User: The target is a CheW-like domain-containing protein from Lysobacter.

Target sequence: MSSPEIDIASPDARTPAAVPRIAFRPHRAMPWLVLPHGLAMQVLIDAHAVQVPNTRSWFRGVVSQRGNLIPVFDLAEWAGLPPERAERELIASINLGTHASACALVCSDTPTLTRLSTTADDDASPASEERAGTVPPALAPYLSRRQRGDIGPAHEFDILRWIAAAAAHVPASGH

Starting minibinder: SFSFYKFNTKQIRLLLKFIESSMVSDSSGDSDDESEKIQERIKKLREFLDSNDDKNDDEYRELFSEFLEDIIGEVI

Co-folded model of the target and the binder:
Amino acid sequence: MSSPEIDIASPDARTPAAVPRIAFRPHRAMPWLVLPHGLAMQVLIDAHAVQVPNTRSWFRGVVSQRGNLIPVFDLAEWAGLPPERAERELIASINLGTHASACALVCSDTPTLTRLSTTADDDASPASEERAGTVPPALAPYLSRRQRGDIGPAHEFDILRWIAAAAAHVPASGH
Amino acid sequence: SFSFYKFNTKQIRLLLKFIESSMVSDSSGDSDDESEKIQERIKKLREFLDSNDDKNDDEYRELFSEFLEDIIGEVI
């Protein structure tokens, strides 16, 4: 097996190659969101949420993964965007592993890998932001500043903090 | 049937919290009755889980499966 072909040293302000991050997109009108380090995401093939009656529509219901029932959320709808109503619904589960707790999110695109840069994040151009999607105000408290990624602009998503807020029935901040 | 699902108490508590937090309040007469019944059952399940922490995972699973089959009305 040959050695890695990674660029070993550009001696300028050397940083190691960024660790790839998992990115997903809740809605076509939104930017890419990036999971915290250490979390894994898995697309559930042919999964369909079973809706729970008398619940808000952003709580899509439950799916089964390996015999566990997992709540399914639509972040975009929670944040006030109209549902996309795509023919196929992409559902991706997020498993913490340490506590056997899991949730799943509706996605408009297949999750992918990206690397983030902290040095190209201050794009002042409004046109670039429109092409990159828009952060709904209700979701902004759970997102990092915009960062540049291989796949375009992205925000880190504090899913654990969002889950805690949603489980506590805290209204969307509406800010 | 939900009786074949693996449920641990942490996942059950999480599901109950999200079902409860997402419930639509009584703003119309029809859904008021159904919503109240569901919330009462959720409260009973939570009280059972709180009072019987690590004793019978199979008993918790059975109660939760019956609850889900009742409110969802479809899984066989």
């Amino acid at each position: 097996m040959s050695s890695p072909e990674i660029d070993i040293a550009s001696p300028d302000a050397r940083t190691p190659a960024a660790v790839p991050r998992i990115a997903f997109r809740p809605h076509r009108a939104m930017p890419w969101l990036v999971l915290p380090h250490g979390l894994a995401m898995q697309v559930l093939i042919d999964a369909h949420a079973v809706q729970v009656p008398n619940t808000r529509s952003w709580f899509r219901g439950v799916v089964s993964q390996r015999g566990n029932l997992i709540p399914v959320f639509d972040l975009a709808e929670w944040a006030g965007l109209p549902p996309e109503r795509a023919e196929r619904e992409l559902i991706a589960s997020i498993n913490l592993g340490t506590h056997a707790s899991a949730c799943a999110l509706v996605c408009s695109d297949t999750p992918t890998l990206t690397r983030l840069s902290t040095t190209a994040d201050d794009d002042a151009s409004p046109a670039s932001e429109e092409r990159a999607g828009t952060v709904p105000p209700a979701l902004a408290p759970y997102l990092s500043r915009r960062q540049r990624g291989d796949i375009g602009p992205a925000h880190e998503f504090d899913i654990l903090r969002w889950i805690a807020a949603a489980a506590a029935h805290v209204p969307a901040s509406g800010h | 049937s939900f009786s074949f699902y693996k449920f641990n108490t942490k996942q059950i508590r999480l599901l109950l919290k999200f079902i409860e937090s997402s419930m639509v309040s009584d703003s119309s007469g029809d859904s008021d009755d159904e919503s109240e019944k569901i919330q009462e059952r959720i409260k009973k399940l939570r009280e059972f889980l709180d009072s019987n922490d690590d004793k019978n995972d199979d008993e918790y699973r059975e109660l939760f499966s019956e609850f889900l089959e009742d409110i969802i009305g479809e899984v066989i």

Reply: All structures and outcomes here are computed predictions, not measurements.

User: Is K17S predicted to harm or help the complex?

Reply: It is predicted to help. The starting design has no reliable docking position, whereas this variant settles with S17, in the first helix, grazing the target's A167. So faint a contact explains little, but a long, charged lysine may fit poorly there. K17S becomes the template, the basis for further changes.

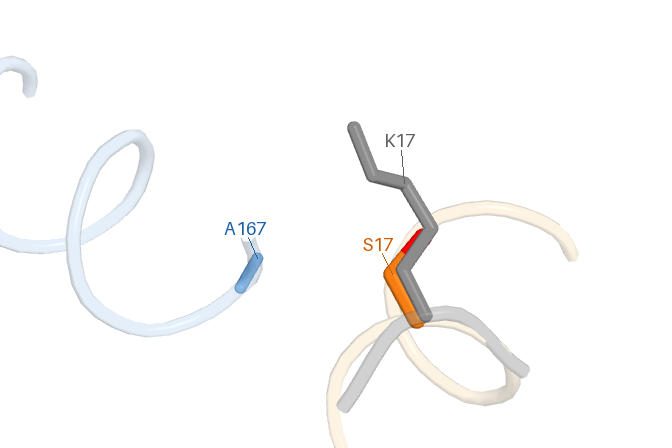
K17S near the target's A167, with the old side chain gray, the new one orange and target residues blue. Each close-up shows one of several predicted models, with close polar atoms joined by dashes; the discussion ignores those that don't recur across predictions.

User: Is predicted binding enhanced by F18A?

Reply: Yes, greatly. F18, also in the first helix, rests against the target's W58, F73, I163, A166 and A167. A18 touches F59 and F73, while the binder's Y5, I19 and S21 gain contacts with the target's N68, V52 and W58, respectively. Removing the ring probably lets the helix seat better on this hydrophobic surface. F18A joins the template.

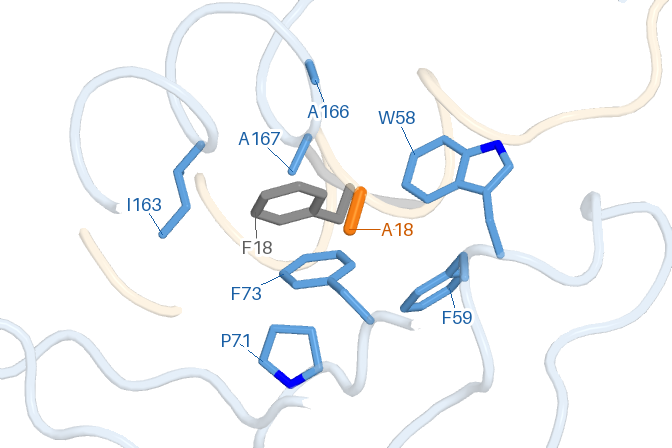
F18A with the target's W58, F59, F73 and I163.

User: Is the interaction likely to be reinforced by V24E?

Reply: No, it is likely to be severely undermined. V24, in the loop after the first helix, lies against the target's N54 and T55 and shares a backbone hydrogen bond with N54. With glutamate, no dependable pose emerges. A charged group may be a poor substitute for valine's nonpolar contact.

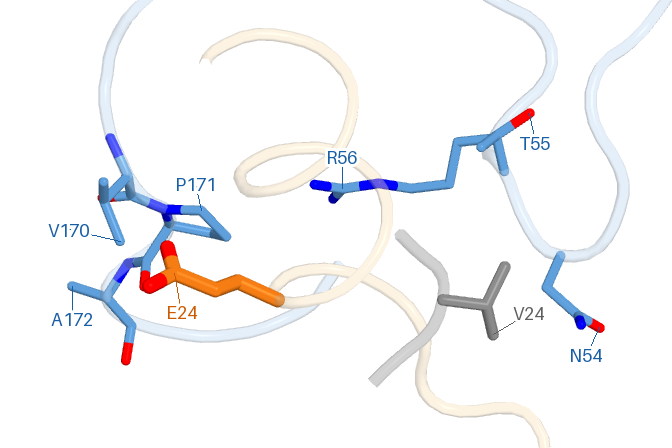
V24E overlaid on the template's pose, beside the target's N54, T55 and R56.

User: Does R46N make this a weaker binder in the predictions?

Reply: No, predicted binding is unchanged. Neither arginine nor asparagine at this second-helix position keeps hold of the target, and the binder's S21 leaves the target's W58 at no evident cost. The template keeps R46.

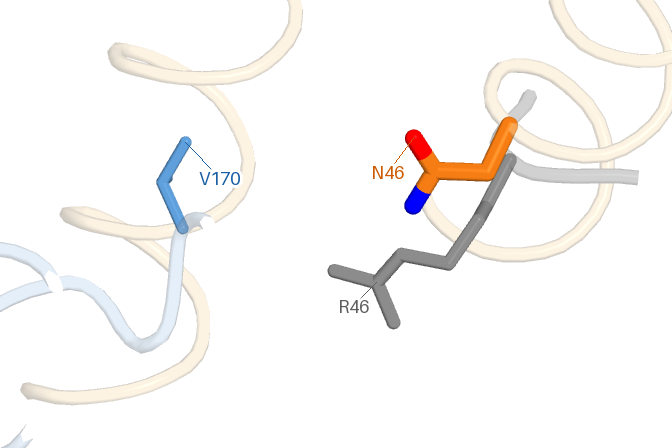
R46N near the target's V170.

User: True or false: Y5E/L14I strengthens predicted binding.

Reply: False; it gets much weaker. Y5, in the opening loop, hydrogen-bonds to the target's S64 and lies against G67, N68 and L69, while E5 only brushes G67. In the first helix, L14's packing against the target's P71 gives way to glancing contacts. The binder's K6 also loses its backbone bond to the target's G67. Either change could be responsible, and neither is kept.

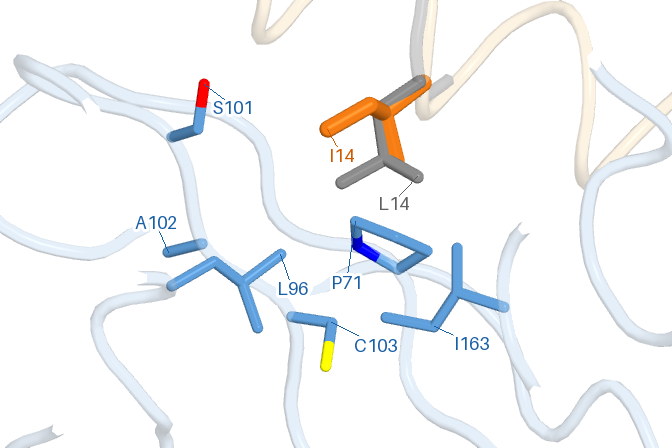
L14I with the target's P71, L96, S101 and A102.

User: Is S25P expected to raise or lower affinity?

Reply: It is expected to do neither. Loop residue S25 skims the target's G174, and proline skims R56. The binder's N8 gains contact with the target's A100, but this peripheral position seems indifferent to a stiffer backbone. The template stands.

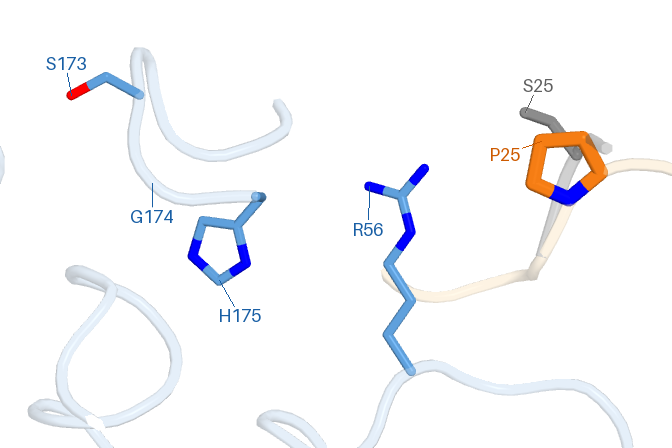
S25P near the target's R56 and G174.

User: Is V24S harmful or helpful to the modelled complex?

Reply: Very harmful. As with glutamate, the binder no longer docks convincingly. Serine is uncharged, so charge cannot explain both results. The shared problem may be losing valine's packing against the target's N54 and T55. V24 stays.

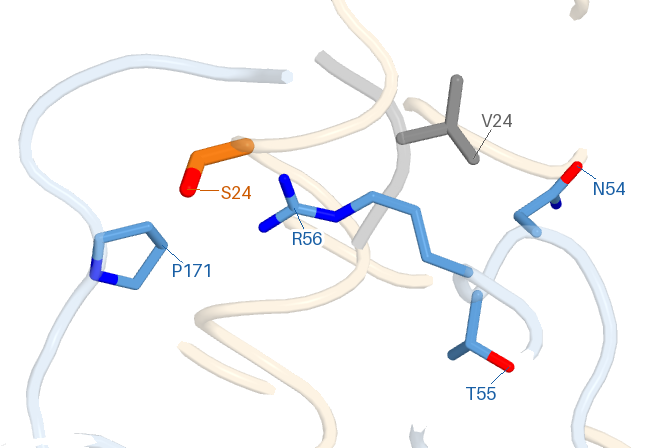
V24S overlaid on the template's pose, beside the target's N54, T55 and R56.

User: Does S22Q enhance computed binding?

Reply: No, it diminishes it sharply. S22, at the end of the first helix, nestles against the target's T55, W58 and F59 and makes a backbone hydrogen bond with R56. The glutamine variant finds no reliable pose, plausibly because its side chain is too long for that space. S22 stays.

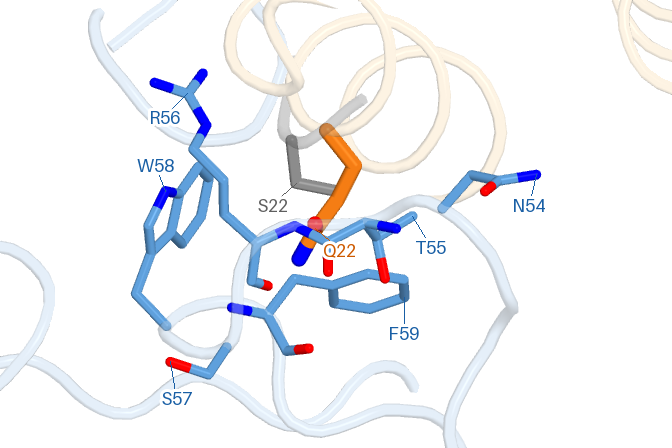
S22Q overlaid on the template's pose, beside the target's T55, R56, W58 and F59.

User: Is S35V/R46I likely to reinforce the interaction?

Reply: Yes, it likely does. Both changes are in the second helix. V35 presses against the target's N54, which serine hardly reaches, and I46 meets the target's P171, where arginine has no lasting contact. The binder's K6 and Q11 also gain contacts, though Y5 loses several. Extra nonpolar packing may explain the gain, but neither change can be credited alone. Both enter the template.

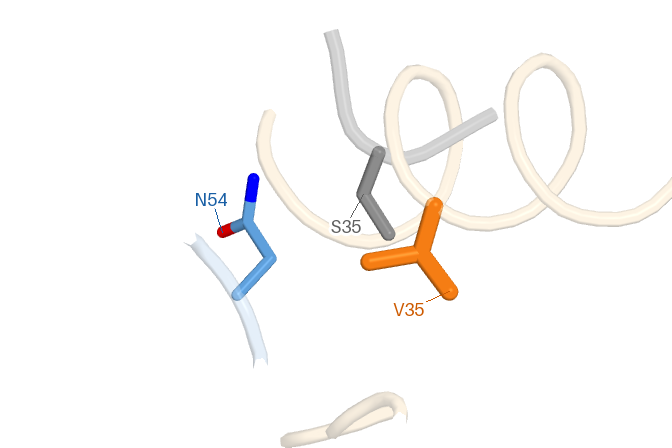
S35V beside the target's N54.

User: Does K10A/S22T weaken predicted binding?

Reply: No, it is about the same. In the first helix, position 10 only grazes the target's H99 and S101 with either residue. T22 keeps serine's contacts and adds packing against the target's R56, although the binder's S17, A18 and S21 each lose a contact. Compact threonine apparently fits where glutamine does not. Neither change is adopted.

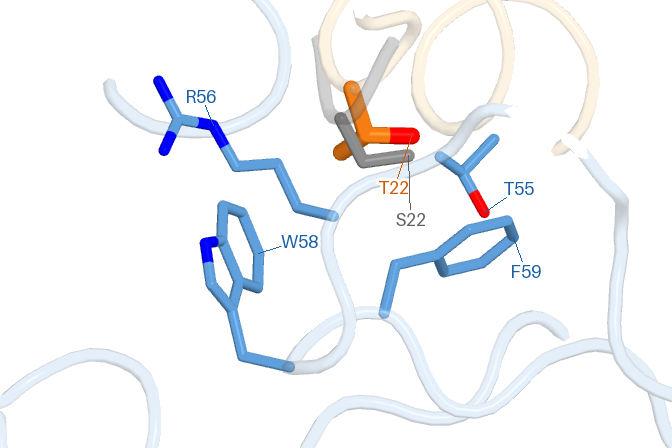
S22T with the target's T55, R56, W58 and F59.

User: True or false: V24H strengthens modelled binding.

Reply: False; it is essentially unchanged. H24 keeps the backbone bond to the target's N54 and the packing against R56, losing T55 but adding a hydrogen bond to R56. Its ring may supply a packing surface that serine and glutamate lack, so polarity itself seems tolerable. The template keeps valine.

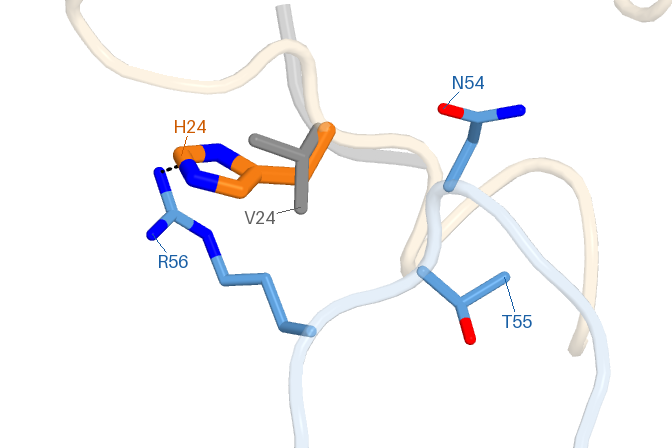
V24H with the target's N54, T55 and R56.

User: Is L15F expected to be affinity-enhancing or affinity-reducing?

Reply: Neither is expected. L15, in the first helix, sits against the target's V62, L69 and P71, and phenylalanine retains the first two. Contacts elsewhere shift in both directions. This nonpolar patch seems to accept either hydrophobic side chain, and L15 stays.

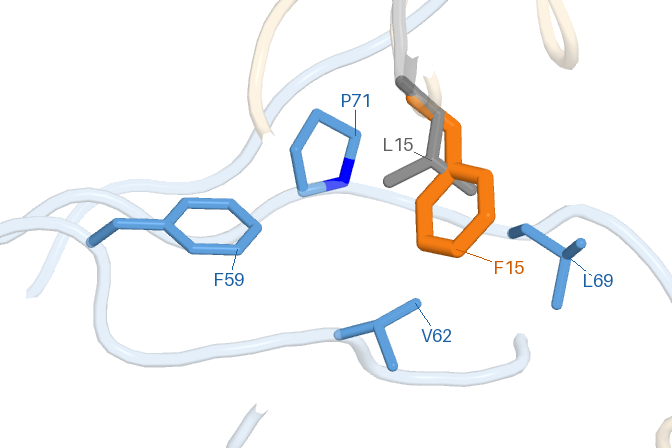
L15F with the target's V62, L69 and P71.

User: Do the predictions show E34K harming or helping the complex?

Reply: Neither; it is roughly neutral. In the second helix, E34 just reaches the target's N54, whereas K34 hydrogen-bonds to it, as does the binder's D26 in this variant. Such bonds may merely replace bonds to water. The change is not kept.

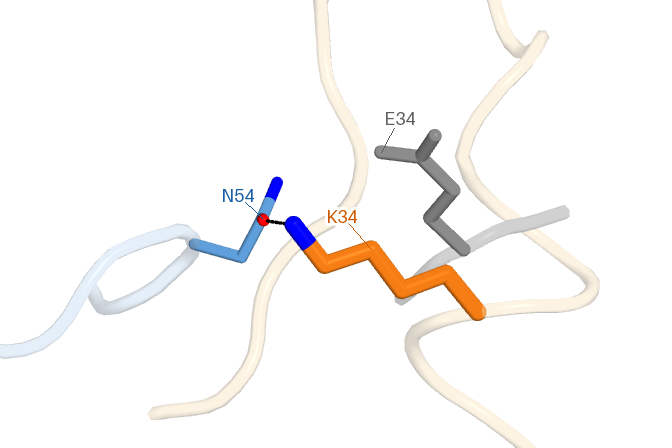
E34K beside the target's N54.

User: Is predicted binding enhanced by K6L?

Reply: No, it is essentially unaltered. In the opening loop, leucine gives up lysine's hydrogen bond to the target's R66 backbone and its packing against G67. The backbone bond to G67 survives, suggesting that the main chain matters more here. K6 remains.

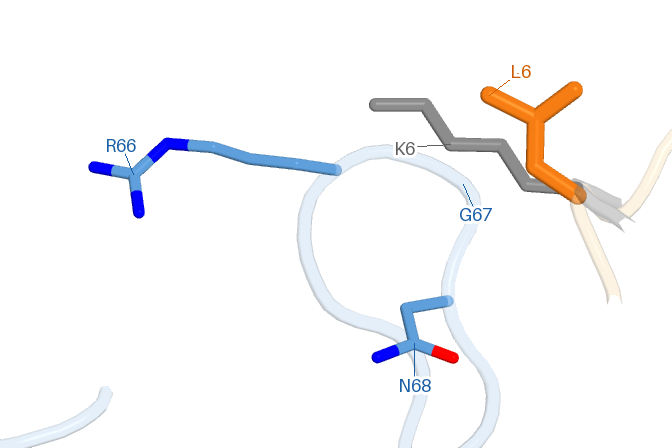
K6L with the target's R66, G67 and N68.

User: Is I71V likely to reinforce the interaction?

Reply: No, it likely leaves it as is. Both residues, in the third helix, make only marginal contact with the target's V52 and P53, so trimming one carbon probably removes little packing. I71 remains.

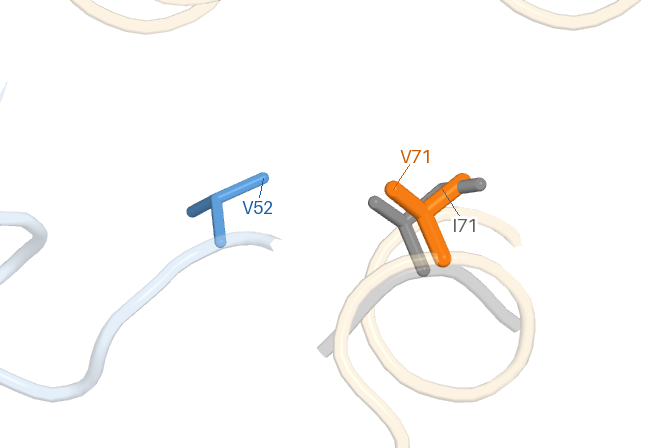
I71V near the target's V52.

User: Does A18W/I38T make this a weaker binder in the predictions?

Reply: Yes, weaker. A18 fits against the target's F59, P71 and F73. W18 keeps F73 but otherwise reaches W58, W162, I163, A166 and A167, much as phenylalanine does, and the binder's L14, S17 and S21 each lose a contact. In the second helix, T38 loses isoleucine's faint touch on the target's N54. A large ring may again displace the first helix, though I38T could contribute. Neither change is kept.

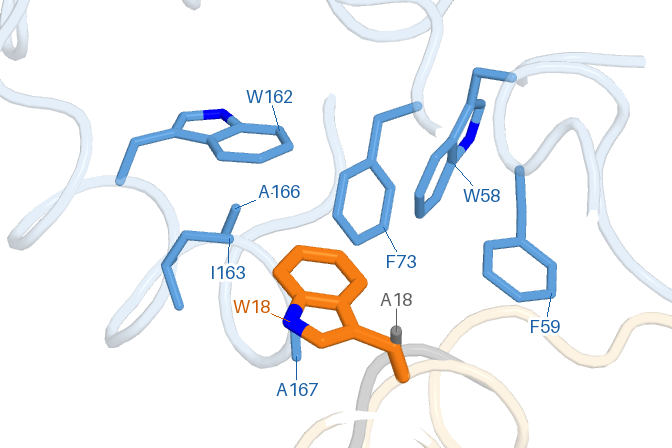
A18W with the target's W58, F59, F73 and W162.

User: Which design is best overall, and what does this target want from a binder?

Reply: The best carries K17S/F18A/S35V/R46I, with a confidently modelled interface and far better predicted binding than the start.

Final sequence: SFSFYKFNTKQIRLLLSAIESSMVSDSSGDSDDEVEKIQERIKKLIEFLDSNDDKNDDEYRELFSEFLEDIIGEVI

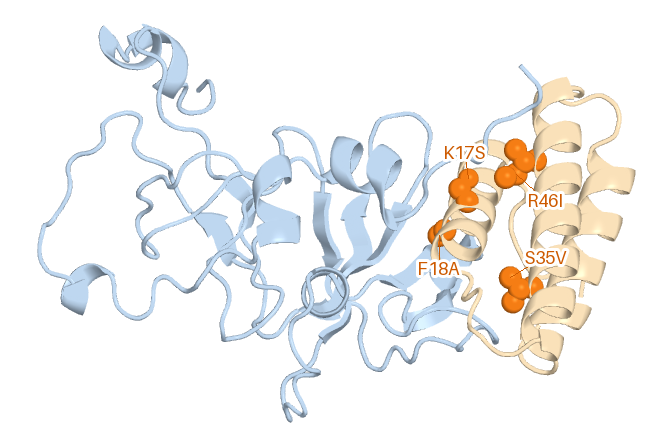
The final complex, with the target pale blue, the binder pale orange and side chains that differ from the start as orange spheres.

The predictions favor a first helix lying close against the target's F59, V62, L69, P71 and F73, with alanine at binder position 18 and nonpolar support from L14, L15 and I19. Phenylalanine also serves at 15. They prefer serine to lysine at 17, and a compact residue at 22, beside the target's W58. Position 24 appears to need a side chain that packs against the target's N54 to R56 loop, such as valine or histidine.

Hydrogen bonds from the binder's K6, N8, Q11, S21, S22 and V24 to the target's backbone flank this core. V35 and I46, favored as a pair, extend the packing to the target's N54 and P171.

The predictions argue against large aromatics at 18, glutamine at 22, glutamate or serine at 24, and Y5E/L14I in combination. The changes tried at binder positions 6, 10, 25, 34 and 71 make little computed difference.